The target is the Protein NO VEIN C-terminal domain-containing protein from Halomonas: MKVVDTKTLAQRLAGGDSYIRTKNGEVQGLAVTVRDNPEAPEVIVVGDGPRIVSNAELLMACERAVPVYIKQAVNAWAFRGFFRATSFSRDPEVIEAYRRHRDAEKVAGILFLEEEYESTDLQAGGRWNIDPETRKAVEEAAIQCVIGYFEGQNPPYKIEDRQKDNCGYDLLVMREDEALRIEVKGTANAEPSFWLSRNEKAGSVHPMWRLAVVTNALSDEERELELFKTAEMEARFDLEPYLWRATVKADT

The starting binder is a nanobody, numbered sequentially along its chain: QVQLVETGGGSVQAGDSLTLSCAASERLSNIHFMGWYRQVPGKEREPVAALLGRRGRTNYADSVEGRFTISRDNAKNTMYLRMSSLKPEDTAVYYCAAYPKNRDPDGSPYWGQGTQVTVSS

Here is the predicted structure of the unmutated complex.
Amino acid sequence: MKVVDTKTLAQRLAGGDSYIRTKNGEVQGLAVTVRDNPEAPEVIVVGDGPRIVSNAELLMACERAVPVYIKQAVNAWAFRGFFRATSFSRDPEVIEAYRRHRDAEKVAGILFLEEEYESTDLQAGGRWNIDPETRKAVEEAAIQCVIGYFEGQNPPYKIEDRQKDNCGYDLLVMREDEALRIEVKGTANAEPSFWLSRNEKAGSVHPMWRLAVVTNALSDEERELELFKTAEMEARFDLEPYLWRATVKADT
Amino acid sequence: QVQLVETGGGSVQAGDSLTLSCAASERLSNIHFMGWYRQVPGKEREPVAALLGRRGRTNYADSVEGRFTISRDNAKNTMYLRMSSLKPEDTAVYYCAAYPKNRDPDGSPYWGQGTQVTVSS
Repeated sequence: MKVVDTKTLAQRLAGGDSYIRTKNGEVQGLAVTVRDNPEAPEVIVVGDGPRIVSNAELLMACERAVPVYIKQAVNAWAFRGFFRATSFSRDPEVIEAYRRHRDAEKVAGILFLEEEYESTDLQAGGRWNIDPETRKAVEEAAIQCVIGYFEGQNPPYKIEDRQKDNCGYDLLVMREDEALRIEVKGTANAEPSFWLSRNEKAGSVHPMWRLAVVTNALSDEERELELFKTAEMEARFDLEPYLWRATVKADT
Repeated sequence: QVQLVETGGGSVQAGDSLTLSCAASERLSNIHFMGWYRQVPGKEREPVAALLGRRGRTNYADSVEGRFTISRDNAKNTMYLRMSSLKPEDTAVYYCAAYPKNRDPDGSPYWGQGTQVTVSS
């Protein structure tokens, strides 16, 4: 697992020495040690200081999962995933179970957290802890692999990057009168697994839509690309709906 | 809400073994914390053993370490306390506790009704 130094951690979250990091009144993430929190990232013991208690309450009020880093050594922090706080127990029996060597009166409560995946970026292949920088690197490597493949054809394709267009695919690749709509899925793992959004799945009915799966995306020597038409994707993979999103109806 | 049912209590002699069971109404994968507690009349309830998370870490009171073993069976939604080398001092009502994921705002664990363990000299 890759580690980052303390300077990089402060750039990603916030400076300071708090294990619940905030900036402008918003929780940015957690920076914890196993010595103090052996059940991290799932359980965080919250001390009785007013500032850390306030930060725990901000975390409980947070509508989103936050990144968690665990100290491995001096100047070395490992990303463990995105976690949402689900309860902050002040119950004496819960505190007693988790306080270890701390005096009970010096513990305000116990935070419980659950790993949460983004609906479009759920972890594949049994790896649950990919830090944001590694995920970005995987995505970029996969895109470049697919670009290189299509530019390497004879005659080569012309490529338009559509990633920012919210159009249900990542690349438009064209030559002569042919145009393909390429959805790119990358993984650092050798075994392919990926998530499709509702829009991507709906877009897959277009006859020129293609899925490009890039495995071992970060390895120059082992990187592999496989292309699928929709029927080939459906034959190769089990596709199941996974998530429901609920939001409060807007006033209009 | 999690319902917890303890079984396996009873009367035994010093040096005997006894296994307590705690059946949960919820999948154990949906529970953060499960533990065994005991109470002697007139005293506060005290921790005995706990399963502390998905990694299966355990915690034991000093008075029972090496004699008691906590375990679980996920298929049966059941936690166990195997008590060996029992002593008269282990006589108490034993309670199962669980703190499920997505707990109500009060943050308190759910408790079973308790099972009596009596150890005679």

The site includes a target helix bearing Glu93, Val94, Ala97 and Tyr98, strands bearing Ser87, Ser89 and Phe112, and acidic loop residues such as Glu39, Glu42 and Asp91. All structures and binding effects here come from prediction, not experiment. Mutations are in the binder, and each variant is built on and compared with the reference, the best design so far.

## Positions 33 and 54

What do Phe33Gln in CDR1 and Arg54Gly in CDR2 do together? The variant is predicted to bind far worse, with no reliable pose. In the reference, Phe33 rests against the target's Ala97 and Tyr98, and Arg54 forms a salt bridge with its Glu42. Losing the ring, the charge or both could be responsible.

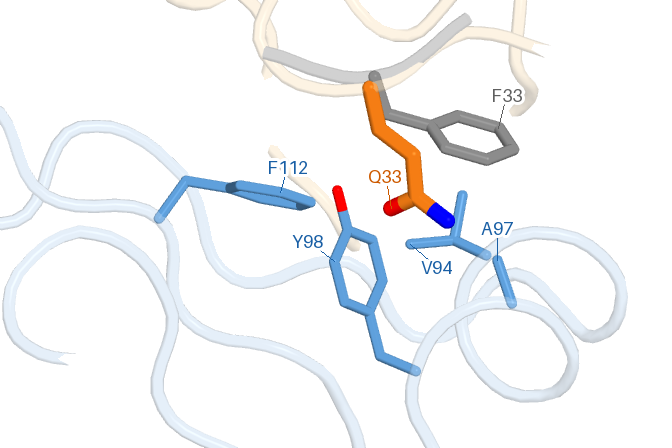
Phe33Gln is overlaid on the earlier pose near target Val94, Ala97, Tyr98 and Phe112, with the old side chain gray, the new one orange and target residues blue. These views use one predicted model apiece and draw its polar contacts as dashes; a bond that most other predictions lack is treated as absent in the text.

## Positions 108 and 109

How do Ser108Lys and Pro109Leu in CDR3 fare? Predicted affinity rises, and both enter the reference. Lys108 gives up serine's hydrogen bond to target Asp91, but the pose shifts and Leu109 bonds to that residue through its backbone, which has the amide hydrogen that proline lacks. Leucine also adds target Glu93 to proline's contacts with Asp91 and Val94, while binder Lys101 gains a salt bridge to Glu114. The gain cannot be assigned to either mutation alone.

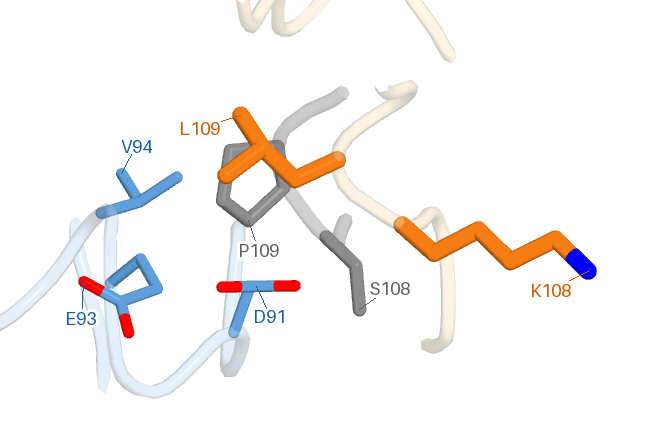
Pro109Leu and Ser108Lys are shown with target Asp91, Glu93 and Val94.

## Positions 33 and 99

What follows from Phe33Arg with Tyr99Arg in CDR3? Computed binding goes down sharply, and the binder docks differently. Arg33 trades target Ala97 for a salt bridge with Glu39, but lies near the target's like-charged Arg100. Of tyrosine's partners, Ser87, Ser89, Val94 and Phe112, Arg99 keeps only Phe112. This largely nonpolar patch probably accommodates charges poorly.

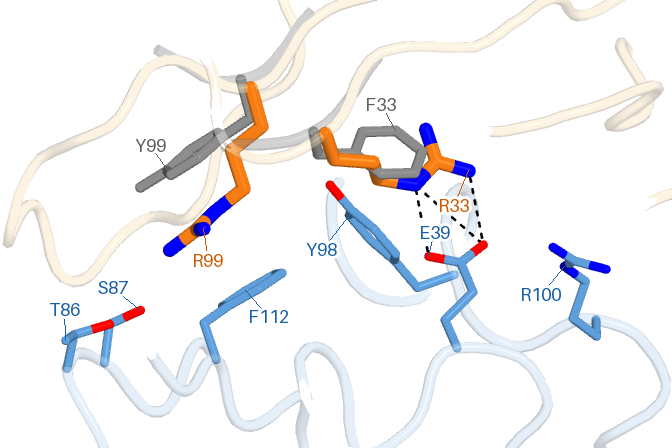
Tyr99Arg and Phe33Arg appear near target Glu39, Tyr98, Arg100 and Phe112, with the old binder overlaid on the new pose.

## Positions 29 and 106

How does Ser29Asn in CDR1 with Asp106Gly in CDR3 compare? It ranks worse. Ser29 only grazes target Glu240, and asparagine finds no stable partner. Asp106 has none either, while glycine brushes the target from Phe88 to Arg90. Such faint contacts do not explain the drop.

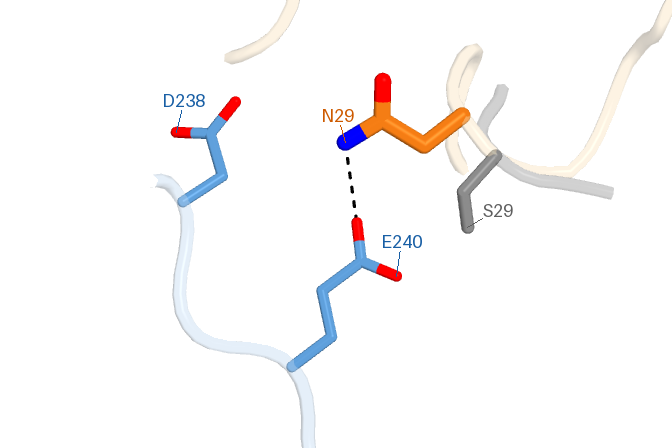
Ser29Asn is shown with target Asp238 and Glu240.

## Positions 99 and 107

What happens with Tyr99Met and Gly107Ser in CDR3? Predicted affinity increases, and the reference takes both. Flexible, nonpolar Met99 keeps target Ser89 and Phe112 while releasing Ser87 and Val94. Where glycine only skims Ser89, Ser107 packs against it and makes backbone hydrogen bonds to it and Phe88. Binder Arg27 and Ser29 also engage target Glu224. Together, the mutations may let the binder settle more closely along the strand.

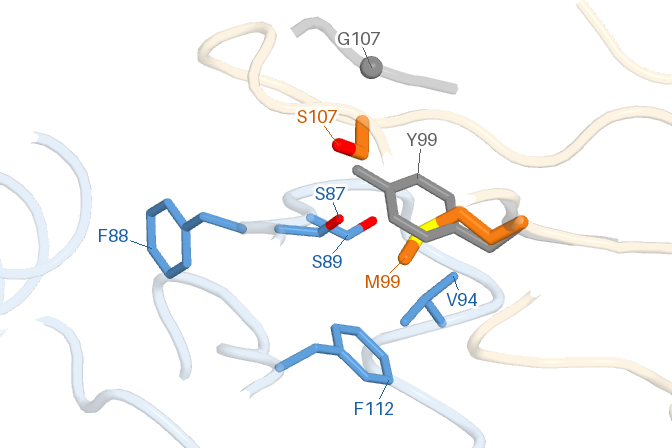
Tyr99Met and Gly107Ser appear with target Ser87, Phe88, Ser89, Val94 and Phe112, with the old binder overlaid on the new pose.

## Positions 52 and 101

What is the effect of Leu52Trp in CDR2 with Lys101Asn in CDR3? The variant ranks far worse. Leu52 touches target Glu39, Ala97 and Tyr98, with a backbone hydrogen bond to the last; bulky tryptophan instead lies against Glu42, Val43, Phe112 and Leu113. Asn101 loses lysine's salt bridges to Glu114 and Glu191, and the shifted binder lets go of Glu224. Added bulk and lost charge are both plausible causes.

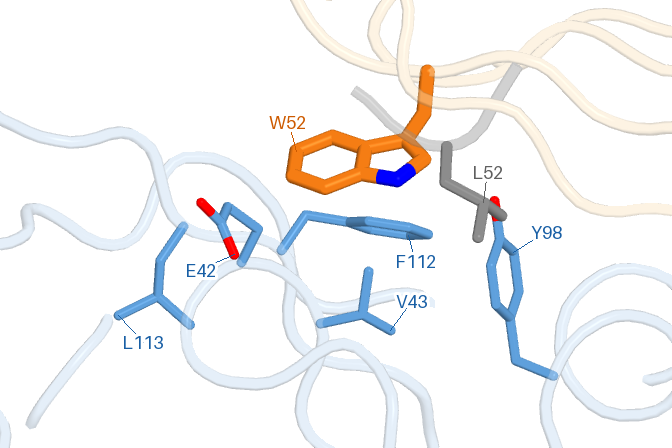
Leu52Trp appears with target Glu42, Val43, Tyr98, Phe112 and Leu113, with the old binder overlaid on the new pose.

## Positions 33 and 103

How do Phe33Ile and Arg103Tyr in CDR3 affect the design? Predicted affinity falls steeply, and the pose moves. Although hydrophobic, Ile33 fails to hold target Ala97 and Tyr98, suggesting that the ring's shape and reach matter. However, Tyr103 also loses arginine's hydrogen bonds to the target backbone at Met60 and Ala85, so the cost may be shared.

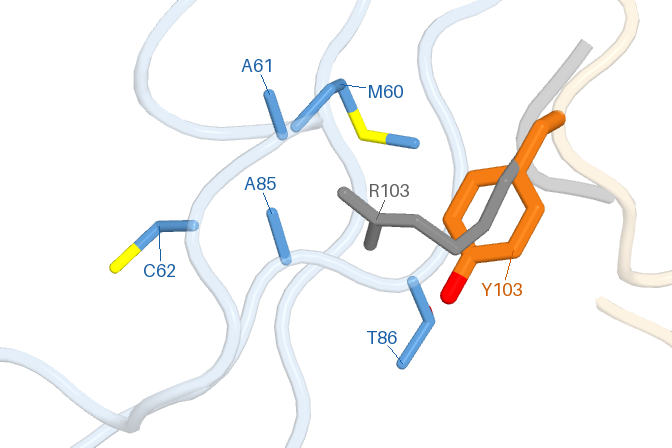
Arg103Tyr is shown with target Met60, Ala85 and Thr86.

## Position 52

What does Leu52Asn do alone? It is predicted to bind worse. Asparagine still hydrogen-bonds to target Tyr98, but leaves Glu39 and Ala97 for Val43 and Phe112, and the binder shifts away from Glu224. Since the two side chains are similar in size, polarity is the likelier problem.

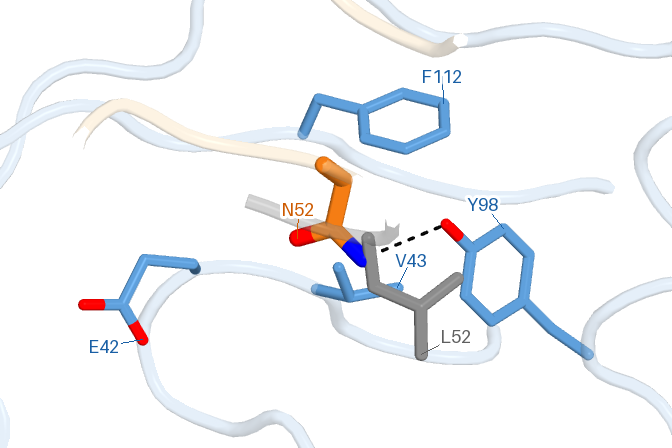
Leu52Asn appears with target Glu42, Val43, Tyr98 and Phe112, with the old binder overlaid on the new pose.

## Position 27

What comes of Arg27Asn in CDR1? Computed binding goes down a long way, and no dependable pose emerges. Arg27 packs against target Glu224 and forms a salt bridge with it, which short, neutral asparagine cannot do. With nothing else mutated, this points to the arginine as an anchor.

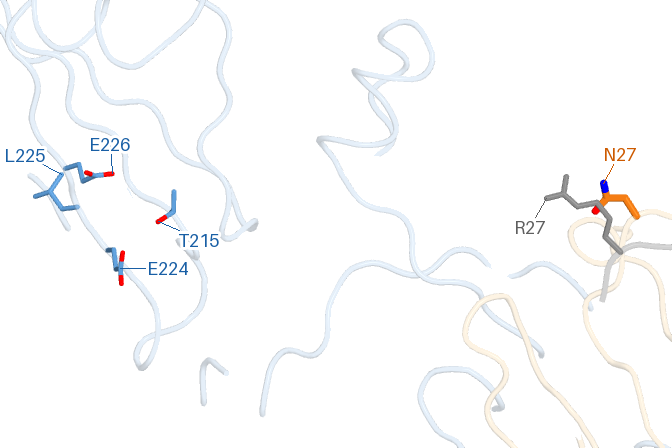
Arg27Asn is shown with target Glu224, Leu225 and Glu226.

## Positions 100 and 101

Where do Pro100Lys and Lys101Met leave CDR3 and the design? Predicted affinity decreases greatly. Pro100 has only slight contact with target Ser87, and its replacement finds no lasting partner. Met101 loses the salt bridges to Glu114 and Glu191, and the pose shifts off Glu224. A charge one position earlier does not seem to substitute, though losing proline's rigidity may also hurt.

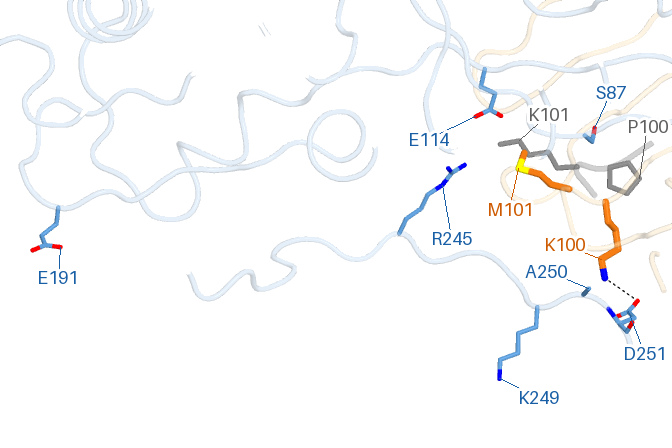
Lys101Met and Pro100Lys are shown with target Ser87, Glu114 and Glu191.

## Position 32

How does His32Asp in CDR1 perform? It ranks better and joins the reference. Like histidine, aspartate hydrogen-bonds to target Thr86 and Ser87 and touches Phe112, so its list of partners does not explain the gain. The smaller side chain may allow a closer fit: binder Phe33 now reaches Phe112, Lys101 meets Thr86, and framework Arg72 pairs with Glu222, although CDR3 loses contacts with Arg90.

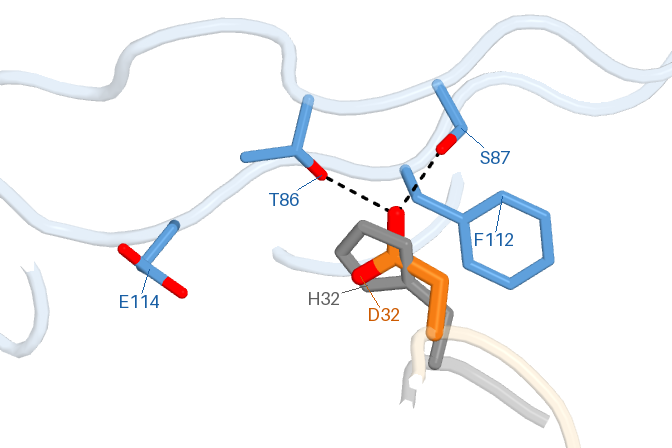
His32Asp is shown with target Thr86, Ser87, Phe112 and Glu114.

## Positions 33 and 59

What results from Phe33Gly with Asn59Pro in CDR2? The variant is predicted to bind far worse and has no trustworthy pose. Glycine removes the ring lying against target Val94, Ala97, Tyr98 and Phe112, while proline cannot donate asparagine's hydrogen bond to the Ala97 backbone. Either mutation could also disturb the nanobody's fold.

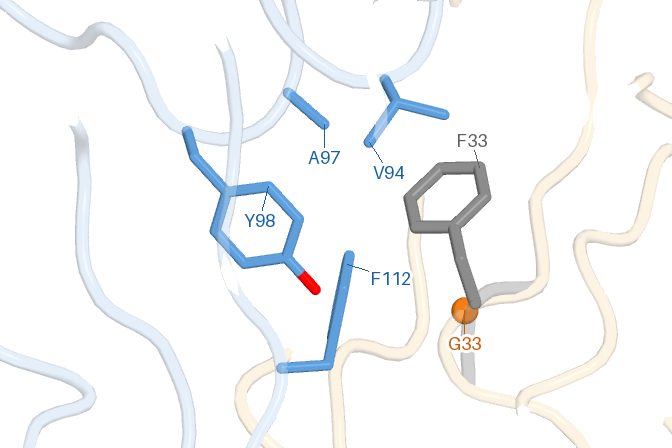
Phe33Gly is overlaid on the earlier pose near target Val94, Ala97, Tyr98 and Phe112.

## Positions 101 and 109

What about Lys101Arg with Leu109Ile? Predicted affinity falls. Arg101 keeps target Thr86 and Glu114 and adds a salt bridge to Glu191. Ile109 still touches Asp91 and Val94, but loses Glu93 and the backbone hydrogen bond to Asp91. Isoleucine's branching near the backbone may be the cause, though the pair leaves this unresolved.

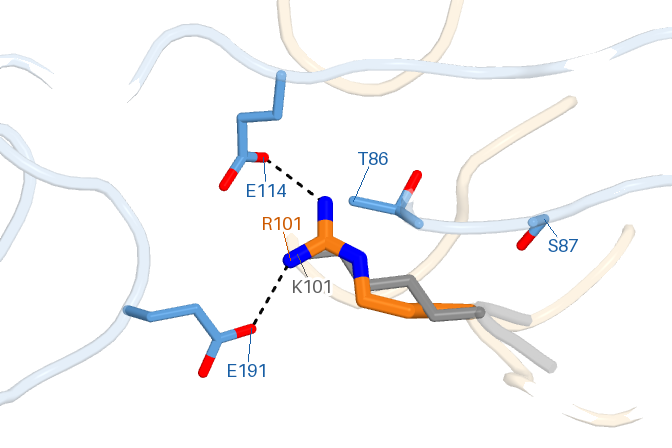
Lys101Arg is shown with target Thr86, Ser87, Glu114 and Glu191.

## Positions 52 and 102

What do Leu52Pro and Asn102Ser in CDR3 bring? Computed binding is about the same, so the reference stays. Pro52 exchanges target Glu39 and Tyr98, including the backbone hydrogen bond, for Val43. Ser102 keeps asparagine's bond to target Ser87, which uses the binder's backbone. Leucine's contacts thus look replaceable, perhaps because proline is compact and nonpolar, or because binder Arg54 and Arg55 find new partners.

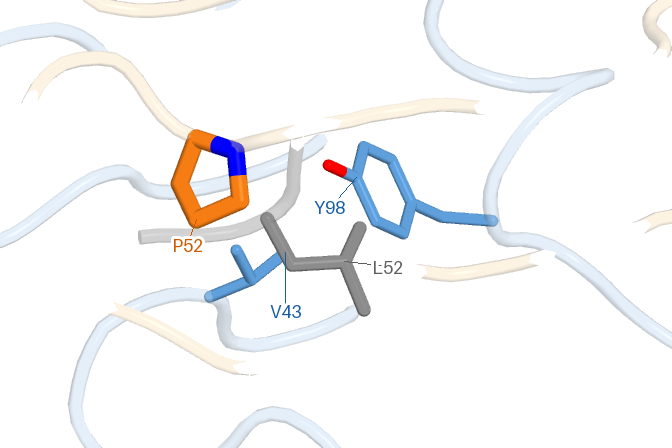
Leu52Pro appears with target Val43 and Tyr98, with the old binder overlaid on the new pose.

## What the target wants

The best design carries His32Asp, Tyr99Met, Gly107Ser, Ser108Lys and Pro109Leu. It has a confidently modelled interface and is predicted to bind far better than the start: QVQLVETGGGSVQAGDSLTLSCAASERLSNIDFMGWYRQVPGKEREPVAALLGRRGRTNYADSVEGRFTISRDNAKNTMYLRMSSLKPEDTAVYYCAAMPKNRDPDSKLYWGQGTQVTVSS

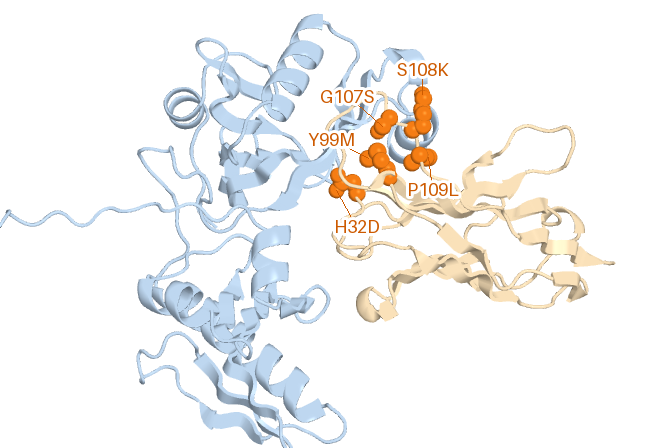
The final complex shows the target in pale blue and the binder in pale orange, with side chains that differ from the start as orange spheres.

The predictions favor a nonpolar center on the binder: Phe33 against target Val94, Ala97, Tyr98 and Phe112, Met99 against Ser89 and Phe112, and Leu109 by Asp91, Glu93 and Val94. Every variant replacing Phe33 ranks far worse, although each carries a second mutation. Position 52 appears to suit a modest nonpolar side chain.

Around this center, they favor Asp32 hydrogen-bonding to target Thr86 and Ser87, CDR3 backbone bonds to Ser87 and Asp91, and positive charges facing glutamates: most clearly Arg27 at Glu224 and Glu226, and probably Lys101 at Glu114. They argue against neutralizing those charges, placing arginines in the center, or putting asparagine, and possibly tryptophan, at position 52.